The binder covered a patch of cytochrome c made of one face of a helix and the loops around it. This surface was rich in lysine and arginine, with a tyrosine, a histidine and prolines offering places for side chains to rest.

Target sequence: MMKFSALLFGALLVATPVTAQQPNRALILECMACHGDDGIAKDKDVPHLAGQSYDYLLRQMRNFQSGKRPHKEMKVMSRLMDDSEMQEIADYYSRLPRDPKS

The starting design, a 91-residue minibinder: MKPYPVKVQIDEKEEPGLSFAMAQIPVSKRYAIEIELYKDDNGNLKAEIVVKERNDPDDPESESWAIRSVVVKLESREEADKLIELFRSLQ

Backbone model:
Amino acid sequence: MMKFSALLFGALLVATPVTAQQPNRALILECMACHGDDGIAKDKDVPHLAGQSYDYLLRQMRNFQSGKRPHKEMKVMSRLMDDSEMQEIADYYSRLPRDPKS
Amino acid sequence: MKPYPVKVQIDEKEEPGLSFAMAQIPVSKRYAIEIELYKDDNGNLKAEIVVKERNDPDDPESESWAIRSVVVKLESREEADKLIELFRSLQ
């Protein structure tokens, strides 16, 4: 039996409506597996993303999803995202510094 | 095989040349210019001019990344068609 007393200050903690914010971090972790947490890929066959323009990154993800830019792995990854998630990824990587040595 | 080949891609199925077209033109071992023609969400014809840089300029099979770009709005479909014709001529 839950205590419904005036100590429902837990109700003050029901700011759970920000749950839509959590998918952003999990989604970025998926990208980091190949493109790096700093946007500098370890494999020569994977492009760096750090500091590429927001518009370019967003459009390339849309192009992978539609098949206009062919790439087997990125087609799969892009089809797991909706457009707002692609925007979040583009925002994240576009803000990263391009110089990996700085 | 050339280290940085010319690439051209034109999507003609939905709206010939208007939904997507791209040309990549090598400048050096390290750099290429890519021009991407597309229609934005509002129906505006756009061209993005991109400077691409190789991850490893001594490895022609390494990937490239966009280091700078600028987007311009095209004034008409005639301007887009002229760009597409230019792209076709590069093949």

All structures and binding effects here were predicted by computation, and none was measured. The binder's strands lay against the target's helix, around Y56 and R59, while one of its loops followed the target from K44 to H48. Each step changed the binder and was compared with the baseline, the best design up to that point.

## Step 1: E14D

E14D left computed binding about level. Both acids only grazed the target's K68 from their loop, so shortening the side chain had little to disturb.

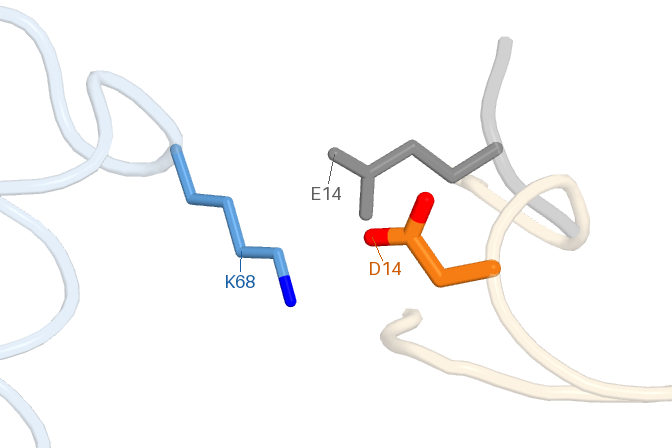
E14D beside the target's K68, with the old side chain gray, the new one orange and target residues blue. Only one of the repeated predictions is pictured each time, with dashes for its possible hydrogen bonds; the discussion ignores those that don't recur across predictions.

## Step 2: D11V/W65R

With D11V/W65R, the design ranked about the same. In strand 1, valine exchanged aspartate's faint contact with the target's K68 for packing against its P70. In strand 5, tryptophan had lain against the target's I40, H48, A50, Q52 and R98. Arginine kept the last four as neighbors, hydrogen-bonding to the backbone of A50 and R98. Gains and losses may have cancelled.

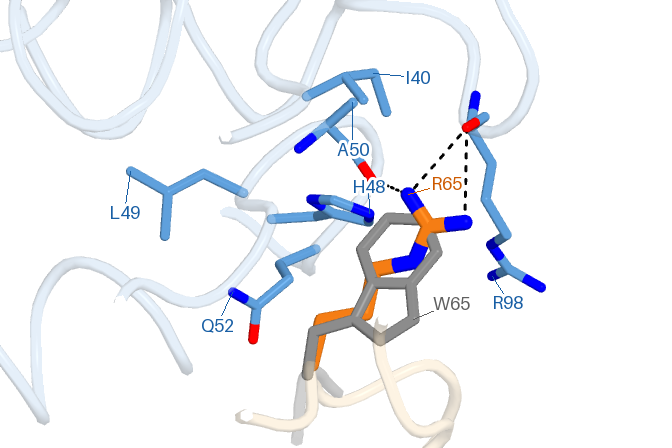
W65R with target residues I40, H48, A50, Q52 and R98.

## Step 3: E61D

Predicted affinity hardly moved with E61D. This loop residue brushed the target's D45 before, and both K44 and D45 afterward, without engaging either firmly.

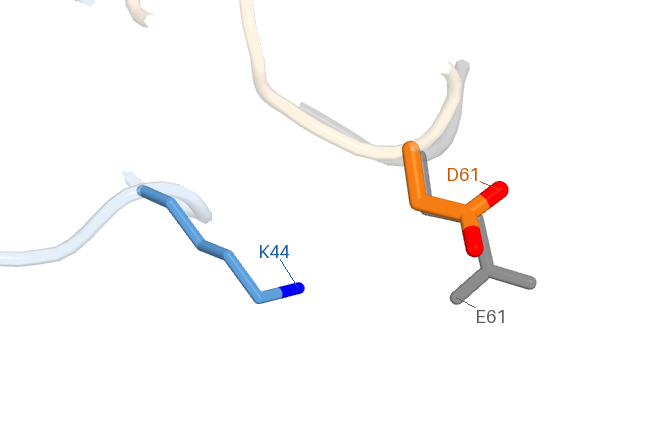
E61D near the target's K44.

## Step 4: I67V

I67V raised computed binding and entered the baseline. Isoleucine in strand 5 had made a backbone hydrogen bond to the target's R98, whereas valine packed against that residue. The smaller side chain may have fitted more comfortably, though the contacts did not clearly explain the gain.

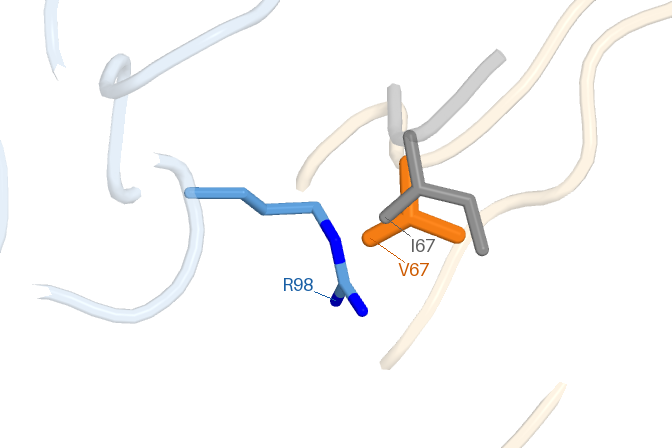
I67V next to the target's R98.

## Step 5: K13N

K13N ranked worse and was dropped. The loop lysine had formed a backbone hydrogen bond to the target's K68, while asparagine held no lasting contact. Since either residue has the backbone groups for that bond, the loop may have shifted.

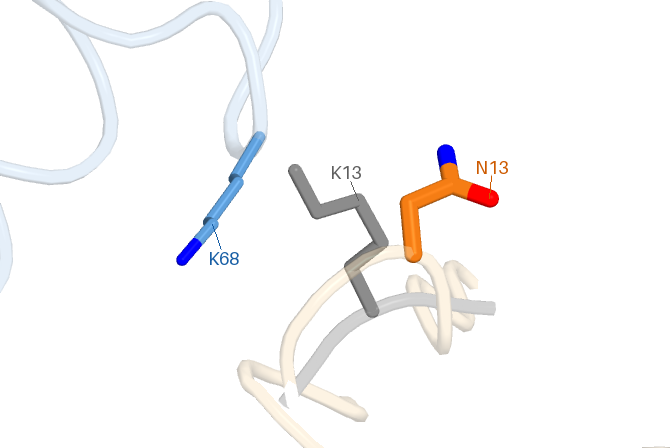
K13N and the target's K68.

## Step 6: E63S/A66R

Predicted affinity was lower for E63S/A66R. Serine preserved the loop's backbone hydrogen bond to the target's K44 and its packing along D45, V46 and P47. In strand 5, arginine lost alanine's packing against the target's Q52 and brought a positive charge near its R59. Repulsion was a plausible cause, but the changes were not separated.

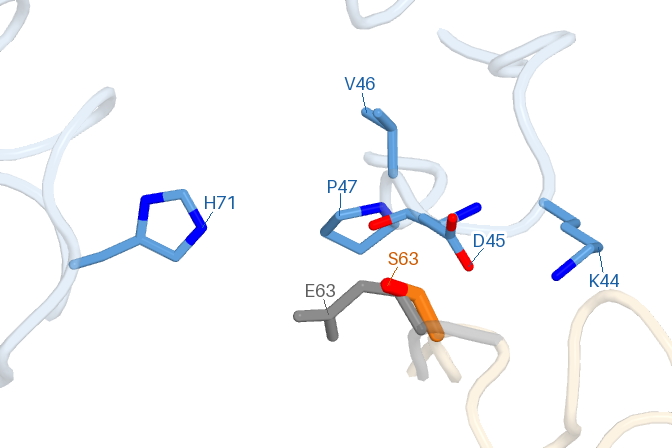
E63S with the target's K44, D45, V46, P47 and H71.

## Step 7: K13N/N55L

Computed binding went up with K13N/N55L, and both changes joined the baseline. The binder's N13 again lacked the hydrogen bond to the target's K68. In the loop at binder position 55, asparagine had hydrogen-bonded to the backbone of the target's K44 and V46 and rested against H48; leucine gave up those bonds and packed against both K44 and H48.

Because K13N alone had ranked worse, the gain pointed to N55L. Leucine probably suited the lysine's hydrocarbon stem and the histidine ring.

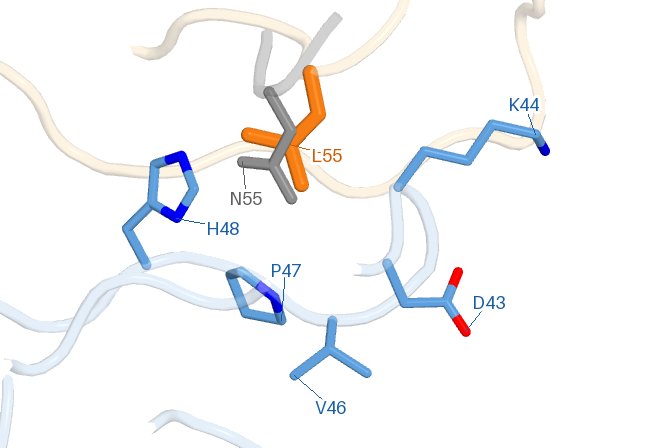
N55L among the target's D43, K44, V46, P47 and H48.

## Step 8: L18D/E36D

L18D/E36D lowered predicted affinity. Leucine in strand 2 had covered the target's R62, S66 and K68, and aspartate replaced that packing with a salt bridge to K68. In strand 3, the shorter acid kept the salt bridge to the target's R59 but lost the hydrogen bond to Q60. The binder's S19 also let go of the target's N63. One new charge pair apparently could not offset these losses.

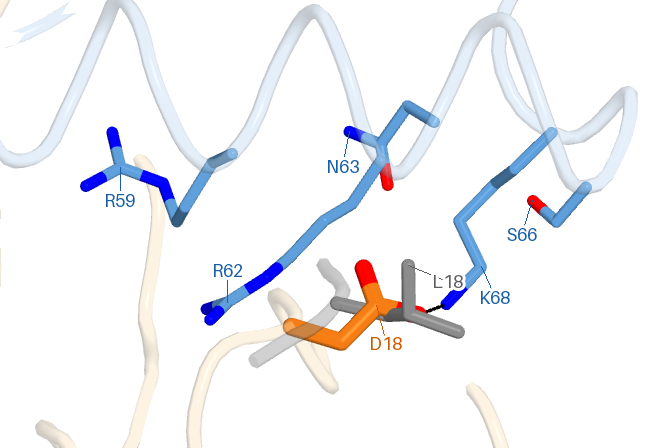
L18D facing the target's R59, R62, N63, S66 and K68.

## Step 9: E63R

E63R ranked far worse, and no reliable complex was predicted. Besides its backbone bond and loop packing, the glutamate had hydrogen-bonded to the target's H71. A long, positive side chain may have been hard to accommodate near the target's K44 and R69.

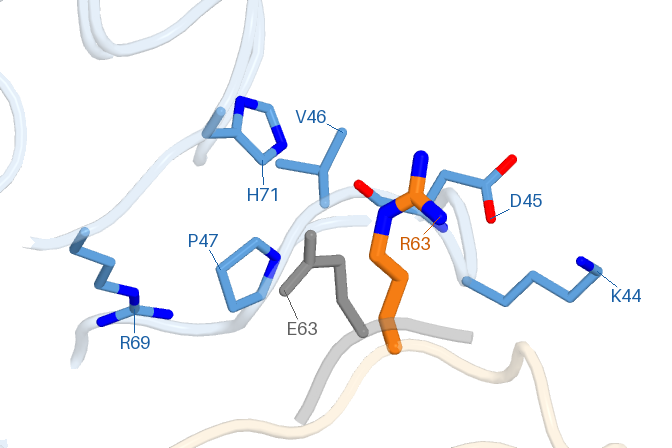
E63R overlaid on the baseline complex, with the target's K44, P47, R69 and H71.

## Step 10: E36F

Computed binding fell sharply with E36F, and the binder's placement became uncertain. Glutamate had formed a salt bridge with the target's R59 and a hydrogen bond with its Q60. Phenylalanine could supply neither, and probably added unwelcome bulk against the helix.

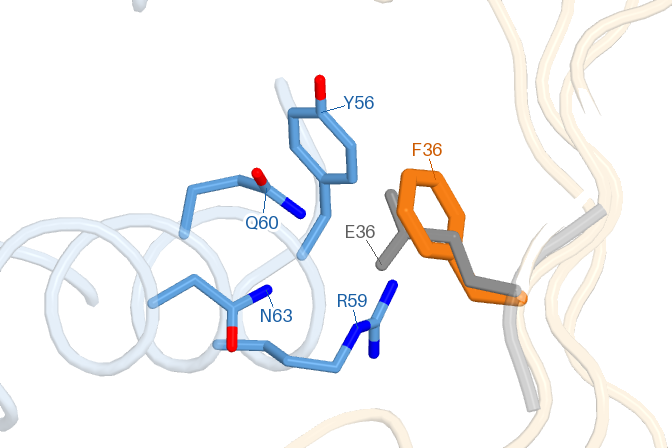
E36F with the target's Y56, R59, Q60 and N63.

## Step 11: G17S/L18F

For G17S/L18F, in strand 2, predicted affinity was lower. Serine turned glycine's faint contact with the target's R62 into packing and a hydrogen bond. Phenylalanine lay against the target's R62, N63 and S66, losing leucine's contact with K68. The neighboring binder residue S19 lost its bonds to the target's N63, so the added bulk may have displaced the strand.

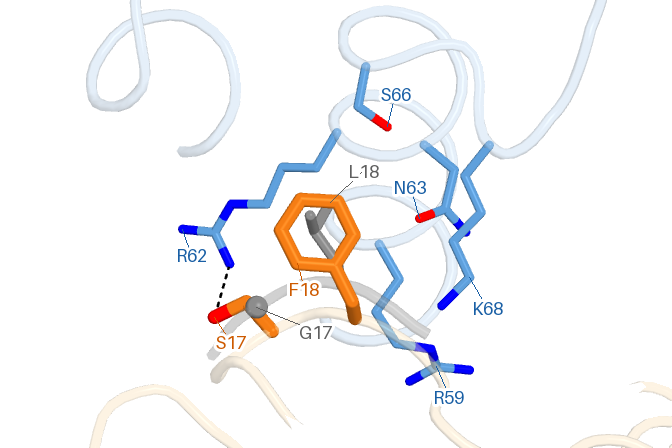
G17S and L18F against the target's R62, N63, S66 and K68.

## Step 12: L18I/W65Q

L18I/W65Q ranked roughly level with the baseline. Of leucine's three target partners, isoleucine kept only R62. Glutamine retained tryptophan's contact with the target's H48, hydrogen-bonded to its backbone and reached P47. As in step 2, binder position 65 seemed able to trade an aromatic ring for a polar group.

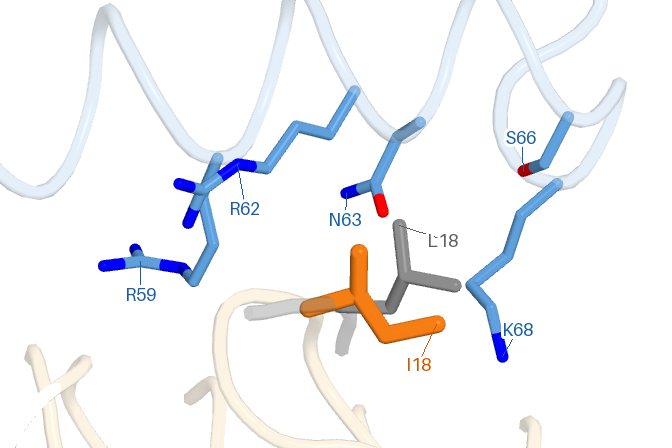
L18I beside the target's R62, S66 and K68.

## Step 13: E48R/A66N

Predicted affinity was far lower with E48R/A66N, and no dependable binding arrangement emerged. The glutamate in strand 4 had paired with the target's R59 and hydrogen-bonded to its S53 and the backbone of Y56. Reversing that charge likely turned attraction into repulsion. Asparagine also put a polar group where alanine had packed against the target's Q52 and Y56, so either change could have contributed.

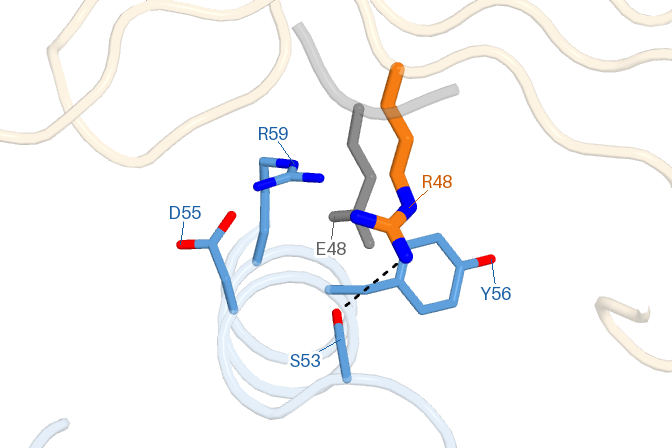
E48R with the target's S53, D55, Y56 and R59.

## Step 14: L55N/A66R

L55N/A66R sent computed binding steeply down, leaving the complex poorly defined. The pair removed the leucine that lay against the target's K44 and H48, and brought back the arginine that had approached its R59 in step 6. Both may have hurt.

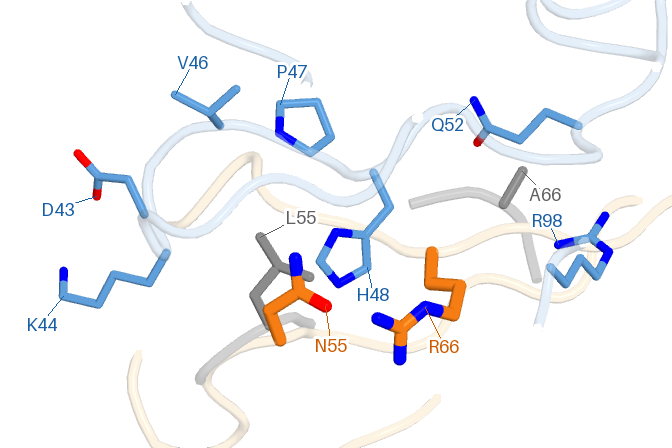
L55N and A66R overlaid on the baseline complex, with the target's K44, H48, Q52 and R98.

## Step 15: E63A

E63A ranked better and was carried forward. Alanine lost the hydrogen bond to the target's H71 but kept the backbone bond to K44 and the packing along D45, V46 and P47. The useful contacts here apparently needed little side chain, and removing an acid near the target's D45 may have helped. Serine had kept them too, which cast more suspicion on A66R in step 6.

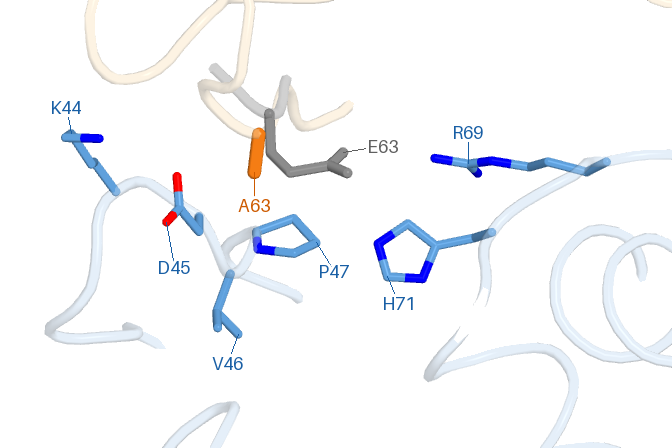
E63A along the target's K44, D45, V46 and P47.

## Step 16: E14D/A66L

Predicted affinity was higher with E14D/A66L, and both changes were kept. Neither acid at binder position 14 held a stable target contact. Leucine preserved alanine's backbone bonds to the target's Q52 and R98 and its packing against Q52 and Y56, perhaps covering the tyrosine more fully. E14D alone had made little difference on an earlier baseline, so A66L was the likelier source of the gain.

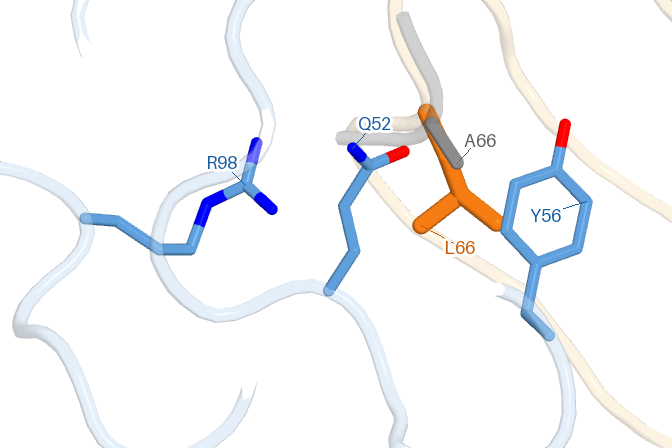
A66L with the target's Q52, Y56 and R98.

The best design overall combined K13N/E14D/N55L/E63A/A66L/I67V. It ranked far better than the start, and its interface was predicted with confidence.

Final sequence: MKPYPVKVQIDENDEPGLSFAMAQIPVSKRYAIEIELYKDDNGNLKAEIVVKERLDPDDPESASWLVRSVVVKLESREEADKLIELFRSLQ

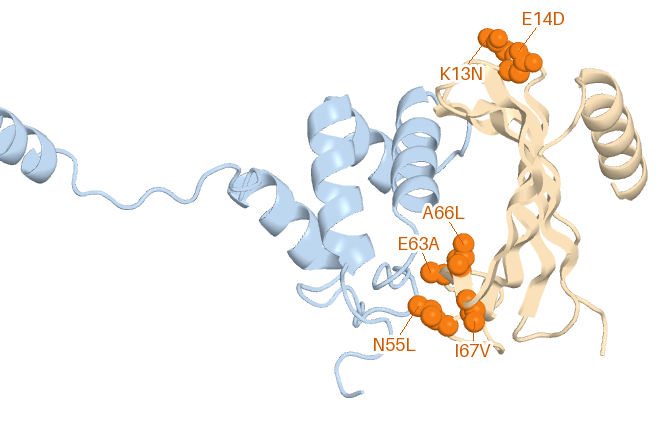
The final complex, with the target pale blue, the binder pale orange and side chains that differ from the start as orange spheres.

For this target, the predictions favored acids at binder positions 36 and 48, where glutamates paired with the target's R59. Around that center they favored moderate nonpolar side chains on the binder: L55 against the target's K44 and H48, V67 near its R98, probably L66 against its Q52 and Y56, and L18 over its R62, S66 and K68. Binder position 63 did best as alanine, with its backbone bonded to the target's K44. Binder positions 14 and 61 accepted either acid, and 65 appeared to tolerate polar replacements.

The predictions argued against an aromatic ring at binder position 36 and arginine at 63. With less certainty, because those changes came in pairs, they also disfavored arginine at 48 or 66 and aspartate or phenylalanine at 18.